Researcher: The target is the YkuS family protein from Desulfotomaculum copahuensis: MTMKKIAVEDGLAAVRDLLLENGYQVTGPAGAGTADAIVVTGLDNNMMNRQDIASRAVVIEASGKTPREVLSRIQEIS

The starting nanobody, numbered sequentially rather than by an antibody scheme, is: DVQLQASGGGSVQAGGSLRLSCVASQNLFNFFILGWYRQVPGSQRERVALIVGATTLYAGSVEGRFTISRDNAKNSIYLQMNNLKPEDSAVYYCRAGSSPSYWGQGTQVTVSS

Structure prediction before any mutation:
Amino acid sequence: MTMKKIAVEDGLAAVRDLLLENGYQVTGPAGAGTADAIVVTGLDNNMMNRQDIASRAVVIEASGKTPREVLSRIQEIS
Amino acid sequence: DVQLQASGGGSVQAGGSLRLSCVASQNLFNFFILGWYRQVPGSQRERVALIVGATTLYAGSVEGRFTISRDNAKNSIYLQMNNLKPEDSAVYYCRAGSSPSYWGQGTQVTVSS
């Protein structure tokens, strides 16, 4: 899947700017339901254990990551 | 200004069900994260279930028993809790938003064996 549209939490301006510079469309929370990836903080822990979670969008926890690390993750799974 | 009002808690016996409700003062589409957390006195709040975009995420301890949902017309978030266990006893808090996030006042769930 080619990632084109990324929903980015409002407080992550550096991530948003870097994604725009790299050709991604960036949206706020209203567009998250149709985004290819969602970048947020505050998911807490790595206890995401839904059985075969079939997410339409890749969900990326941004806490503890630089904007470059977030971009790399998105590019890695594009 | 965002306000969340949680309700639906109570006392049930193990194996029972409860449905928690949380009404937001704003359109739910204003928020990246909607969810339910729980807290036992002396412990940190722990994540129970989240809605992020079109994705639902659950703590492993509640997978298959709890279902988070939303009603956008009513600005409401729900947690259907089935097959309740004593270890599910806690104060349950609804959440909307991420940075910043907003929290409901809590609703007590008590499950007796």
């Amino acid at each position: 899947m080619t990632m084109k549209k990324i929903a980015v939490e409002d407080g992550l301006a550096a991530v948003r700017d870097l994604l725009l510079e790299n050709g991604y469309q960036v949206t706020g929370p209203a567009g998250a339901g149709t985004a290819d990836a969602i970048v947020v903080t505050g998911l807490d822990n790595n206890m995401m254990n839904r059985q075969d979670i079939a997410s339409r969008a890749v969900v990326i926890e941004a806490s503890g990551k630089t904007p470059r690390e977030v971009l790399s993750r998105i590019q890695e799974i594009s | 200004d965002v306000q969340l009002q949680a309700s639906g808690g109570g006392s049930v016996q193990a194996g029972g069900s409860l449905r928690l409700s949380c009404v937001a003062s704003q359109n739910l589409f204003n928020f990246f994260i909607l969810g339910w957390y729980r807290q036992v006195p002396g412990s940190q709040r722990e994540r129970v279930a989240l809605i992020v975009g079109a994705t639902t995420l659950y703590a492993g301890s509640v997978e298959g028993r709890f279902t988070i949902s939303r009603d956008n017309a009513k600005n409401s978030i729900y947690l259907q809790m089935n097959n309740l266990k004593p270890e599910d006893s806690a104060v349950y808090y609804c959440r909307a938003g991420s940075s910043p996030s907003y929290w409901g006042q809590g609703t007590q769930v008590t499950v007796s064996s």

How does it sit?

Modeller: All structures and outcomes here are computed, not measured. In CDR1, Phe32 nestles among target residues including Val8, Pro29, Ile38 and Val40. In CDR2, Val52 meets target Ile38 and Val59, while Leu57 and Tyr58 lie against target Met48 and Arg50. In CDR3, Ser98 hydrogen-bonds to target Glu9.

Researcher: What happens in the first trial, T55V+G97K?

Modeller: It is a better predicted binder and becomes the current lead. Val55 gives up threonine's hydrogen bond to target Ser55 but touches target Ala57 as well as Val59, a fitting nonpolar setting. Gly97 had no stable contact, whereas Lys97 forms a salt bridge with target Glu9 and hydrogen-bonds to target Thr41. Either mutation could be responsible.

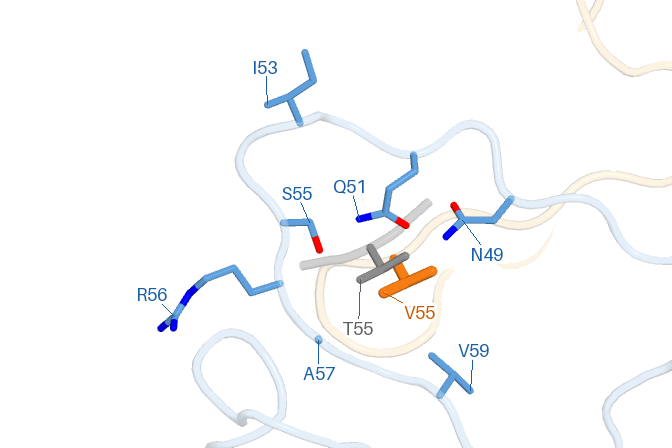
T55V near target Ser55, Ala57 and Val59, with the old side chain gray, the new one orange and target residues blue. The close-ups each come from a single predicted structure, whose polar contacts are dashed; only those that persist from model to model count as bonds in the text.

Researcher: And V52I+L57V?

Modeller: The pair underperforms in silico and is dropped. Ile52 adds target Leu43 to valine's contacts, while the shorter Val57 keeps target Met47 but loses Asn49. Their effects cannot be separated here.

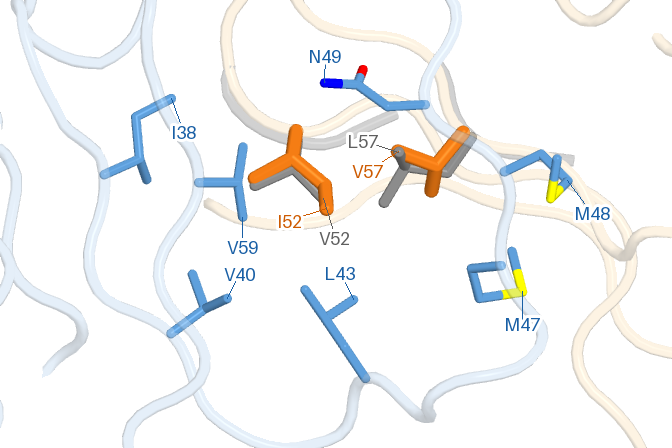
V52I+L57V with target Ile38, Leu43, Met47 and Asn49.

Researcher: What about I33Q+Y58R?

Modeller: The calculation favors it, so both carry forward. Position 33 trades nonpolar contact with target Val40 for a hydrogen bond to the backbone of target Thr41. Position 58 shifts its backbone pairing from target Met48 to Arg50, and the binder's Thr56 now pairs with target Asp52. The added hydrogen bonding may explain the gain.

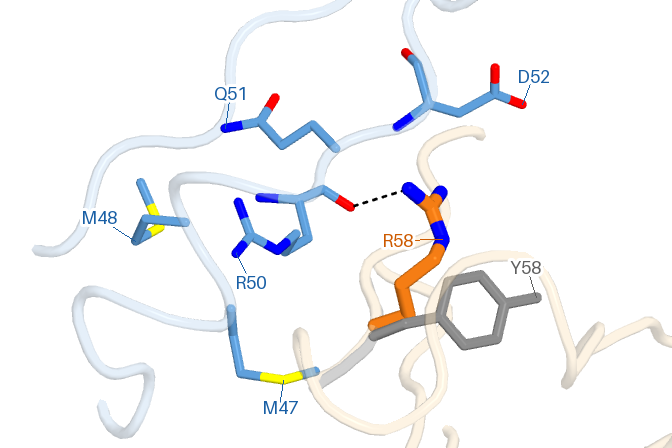
Y58R beside target Met48, Arg50 and Asp52.

Researcher: How does V52I+T56K fare?

Modeller: It is expected to be a stronger binder and takes over as the current lead. Where valine touched only target Ile38, Ile52 also reaches Val40 and Leu43. Position 56 switches its backbone pairing from target Asp52 to Gln51, and Arg58 now pairs with target Asn49. CDR2 seems to settle differently along the target strand.

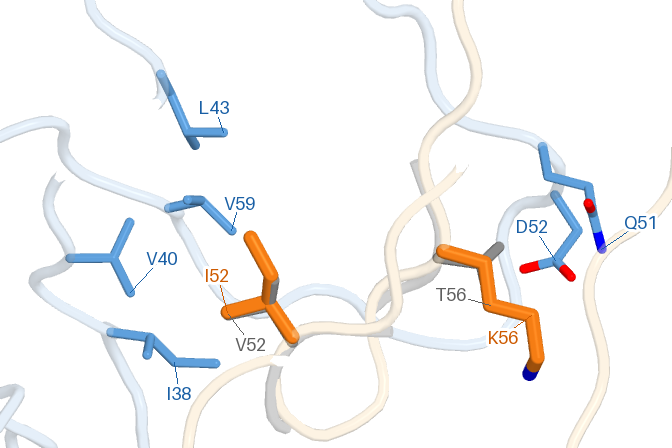
V52I+T56K with target Ile38, Val40, Leu43 and Gln51.

Researcher: Next, A54H+S99K?

Modeller: That is a much poorer predicted binder, and neither mutation stays. Ala54 only grazed the target, while His54 hydrogen-bonds to the backbone of target Ala32 and Gly33. Lys99 loses serine's contact with target Asp10 and finds no lasting replacement. New hydrogen bonds do not guarantee a gain, and the contacts hardly explain so large a drop.

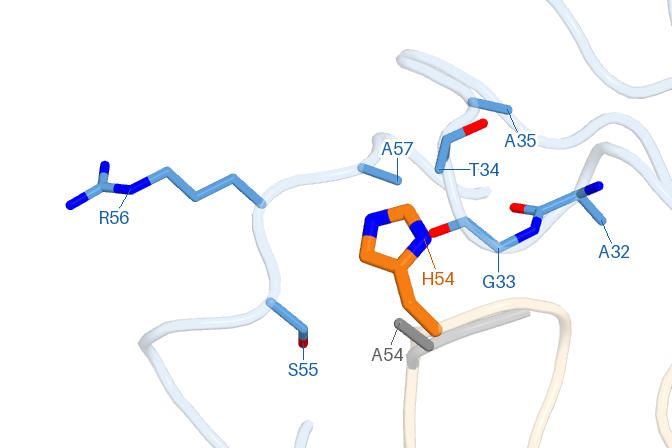
A54H near target Ala32, Gly33 and Ser55.

Researcher: What does G53N+L57M do?

Modeller: It is strongly disfavored by the calculation and set aside. Asn53 rests against target Ala32, which glycine only brushed, and Met57 keeps leucine's contacts with target Met48 and Arg50. No lost contact accounts for this. The loop might need glycine's backbone freedom, but that is a guess.

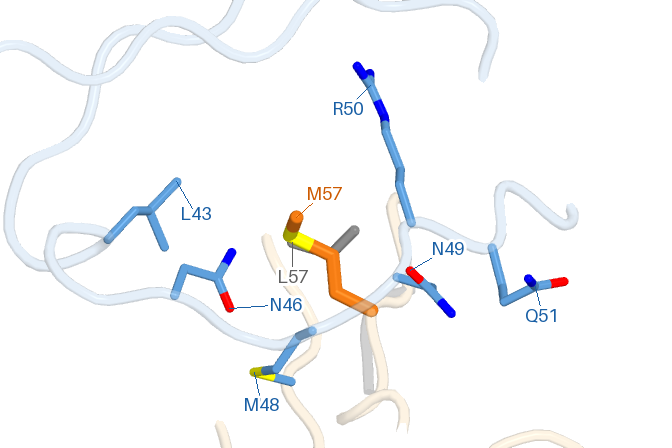
L57M beside target Met48 and Arg50.

Researcher: And F32M alone?

Modeller: It outperforms the current lead in silico and replaces it. Met32 retains the ring's contacts with target Ala7, Val8, Glu9, Gly28 and Pro29, and adds Ile38. A flexible nonpolar chain probably follows this pocket's shape better than a rigid ring.

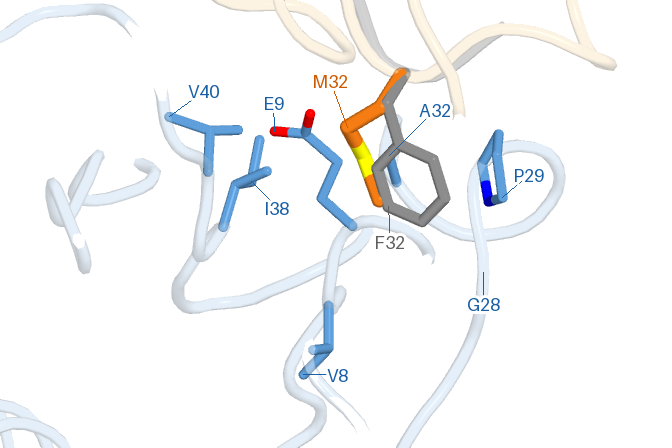
F32M among target Val8, Glu9, Pro29 and Ile38.

Researcher: What about A54L+S99H?

Modeller: The pair is predicted to be harmless but no help, so the current lead stands. Leu54 touches target Gly33 and His99 touches target Asp10, just as alanine and serine did. The extra bulk finds no new partners.

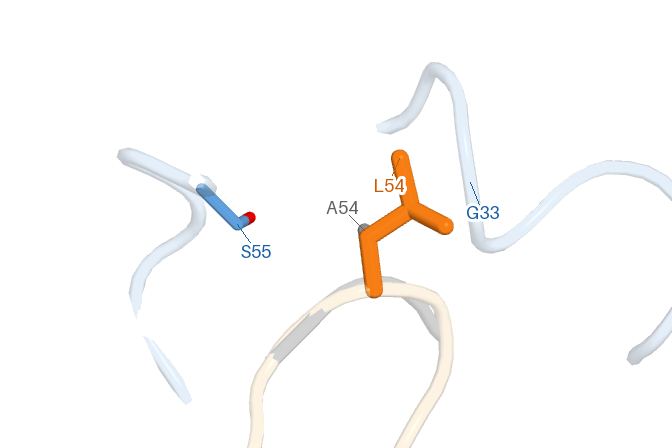
A54L near target Gly33 and Ser55.

Researcher: How about F31L+L57V?

Modeller: It is expected to be a much weaker binder and is discarded. Position 31 only skims target Pro29 with either residue. Val57 keeps target Met48 but exchanges Arg50 for Asn49. CDR1 also loses hydrogen bonds, from Phe29 to target Ala30 and from Gln33 to target Glu9. Each trial replacing Leu57 has fared worse, though always alongside another mutation.

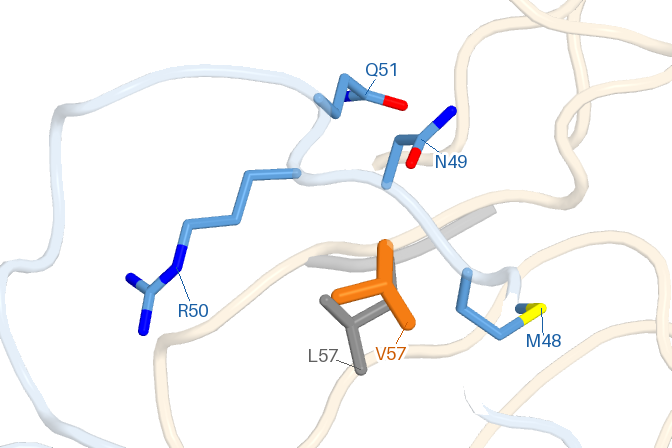
L57V with target Met48, Asn49 and Arg50.

Researcher: What comes of L50F+S99R?

Modeller: The calculation disfavors it, so it is not kept. Leu50 sat against target Met48, but phenylalanine makes only glancing contact. Arg99 leaves target Asp10 for Gly11, forming no salt bridge despite its charge. The binder's framework Arg47 also loses target Leu43 and Met48.

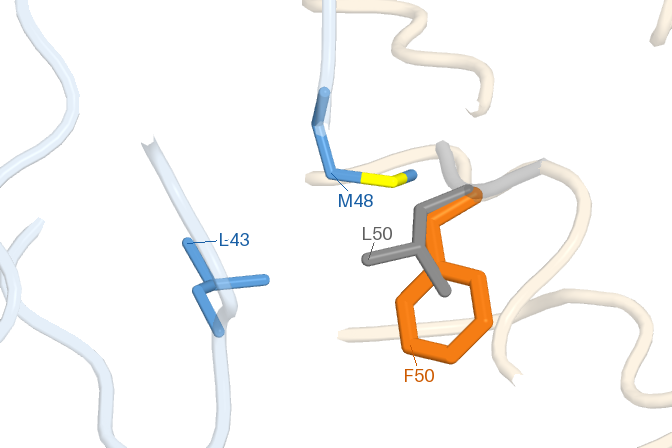
L50F near target Leu43 and Met48.

Researcher: And I52R?

Modeller: It is predicted to be very harmful and is rejected. Ile52 lay against target Ile38 and Leu43; with arginine, no reliable binding arrangement emerges, so there are no new contacts to describe. Burying a long, charged side chain in this hydrophobic patch is probably too costly.

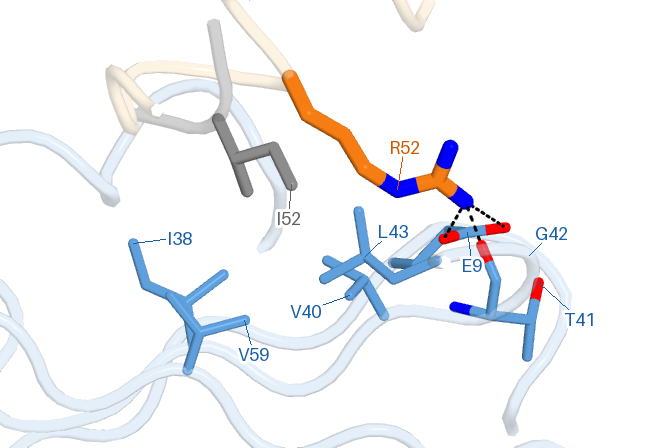
I52R with target Ile38, Val40, Leu43 and Val59.

Researcher: What if K56T+R58Y restores those starting residues?

Modeller: It underperforms badly in silico, so lysine and arginine stay. Thr56 loses the backbone pairing with target Gln51 and hardly meets the target. Position 58 shifts its pairing from target Asn49 to Met48. Since these are backbone bonds, the side chains may matter through how they position the strand, though neither is tested alone.

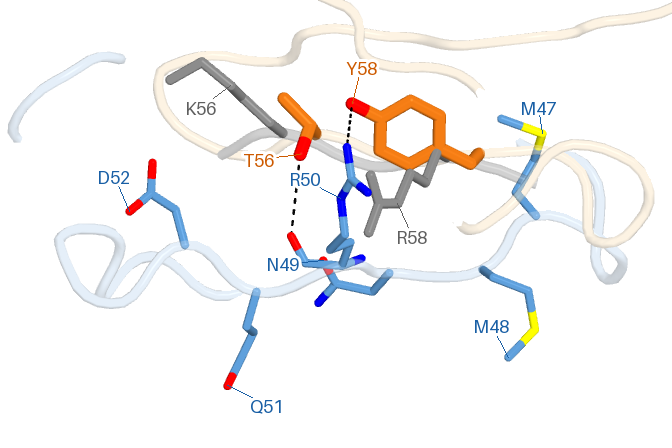
K56T+R58Y along target Met48, Asn49, Arg50 and Gln51.

Researcher: How does Q33F do?

Modeller: It is a poorer predicted binder and is not adopted. Phenylalanine keeps contact with target Val40 and adds Leu43, but cannot make glutamine's hydrogen bonds to target Glu9 and the Thr41 backbone. This spot appears to reward polar bonding over added nonpolar surface.

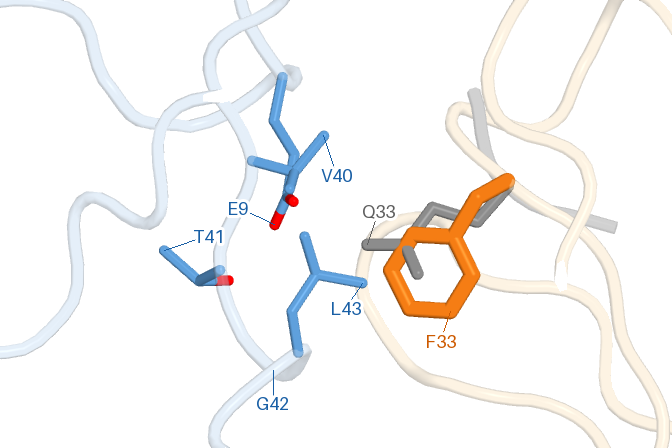
Q33F beside target Glu9, Val40, Thr41 and Leu43.

Researcher: And I52V by itself?

Modeller: It is expected to bind more weakly, so Ile52 remains. Valine keeps target Ile38 and touches Val40 but loses Leu43. This isolates the position: isoleucine's extra carbon seems to fill the patch better, which suggests L57V was the liability in the earlier V52I+L57V pair.

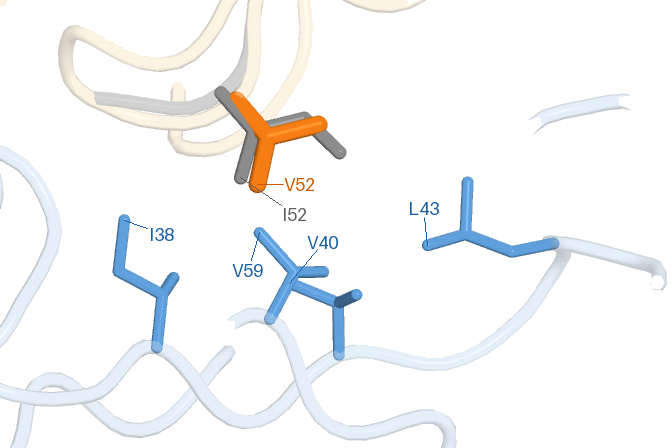
I52V among target Ile38, Val40, Leu43 and Val59.

Researcher: What about M32F+Q33Y?

Modeller: The calculation heavily disfavors it, and the current lead holds. Phe32 keeps methionine's contacts and adds target Val40. Tyr33 hydrogen-bonds to the backbone of target Gly42 but loses glutamine's bonds to Glu9 and Thr41. The drop agrees with the single mutations, where a ring was poorer at each position.

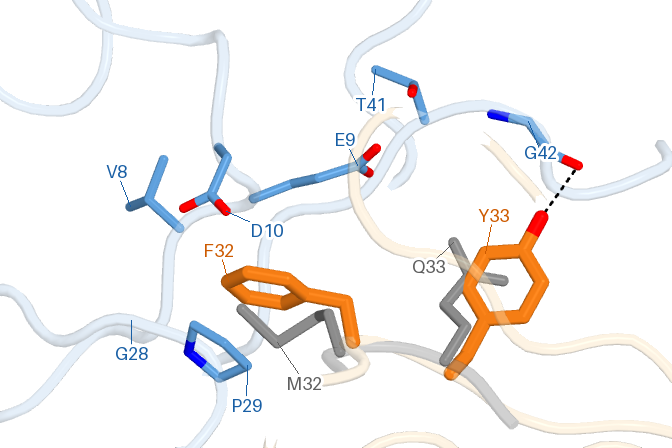
M32F+Q33Y with target Val8, Glu9, Thr41 and Gly42.

Researcher: And L50F on its own?

Modeller: It is predicted to be harmful and is left out. Leucine's contact with target Met48 dwindles to a graze, and the binder's Arg47 loses that residue too. The ring probably fits poorly here, and could explain the L50F+S99R result without any harm from Arg99.

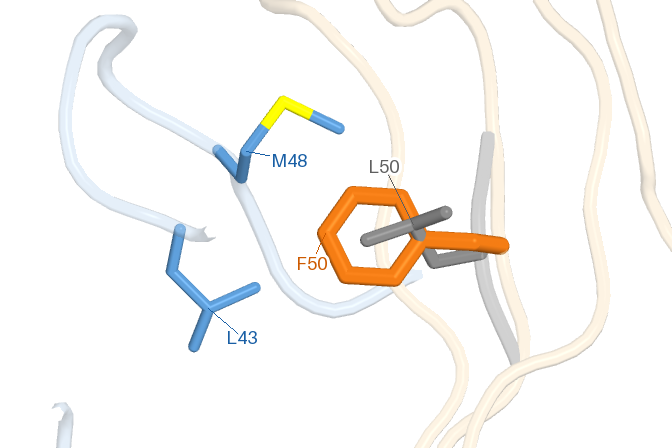
L50F alone, near target Leu43 and Met48.

Researcher: Which design is best overall?

Modeller: The one carrying F32M+I33Q+V52I+T55V+T56K+Y58R+G97K. It is a far better predicted binder than the start, with a confidently modelled interface.

Its sequence is: DVQLQASGGGSVQAGGSLRLSCVASQNLFNFMQLGWYRQVPGSQRERVALIIGAVKLRAGSVEGRFTISRDNAKNSIYLQMNNLKPEDSAVYYCRAKSSPSYWGQGTQVTVSS

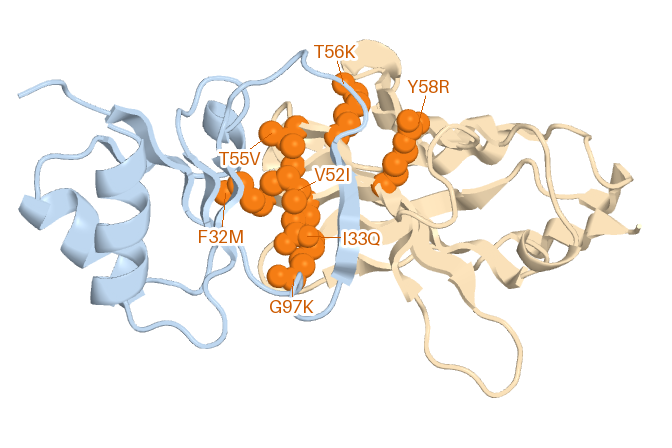
The final complex, with the target pale blue, the binder pale orange and side chains that differ from the start as orange spheres.

Researcher: So what does this target want from a binder?

Modeller: The predictions favor well-fitted aliphatic side chains on its hydrophobic surface: Met32 in the pocket by target Val8, Pro29 and Ile38, Ile52 against target Ile38 and Leu43, and Leu50 on target Met48. Beside these, they favor polar Gln33 bonding to target Glu9 and Thr41.

Other features have support only from combined mutations: positively charged Lys97 at target Glu9, nonpolar Val55 by target Val59, and Lys56, Leu57 and Arg58 holding CDR2 along target Met48 to Gln51.

The predictions argue against aromatic rings at binder positions 32, 33 and 50, and against arginine or a smaller side chain at 52. Replacing Gly53 or Leu57 looks risky, and larger residues at 54 and 99 show no benefit in the pairs tried.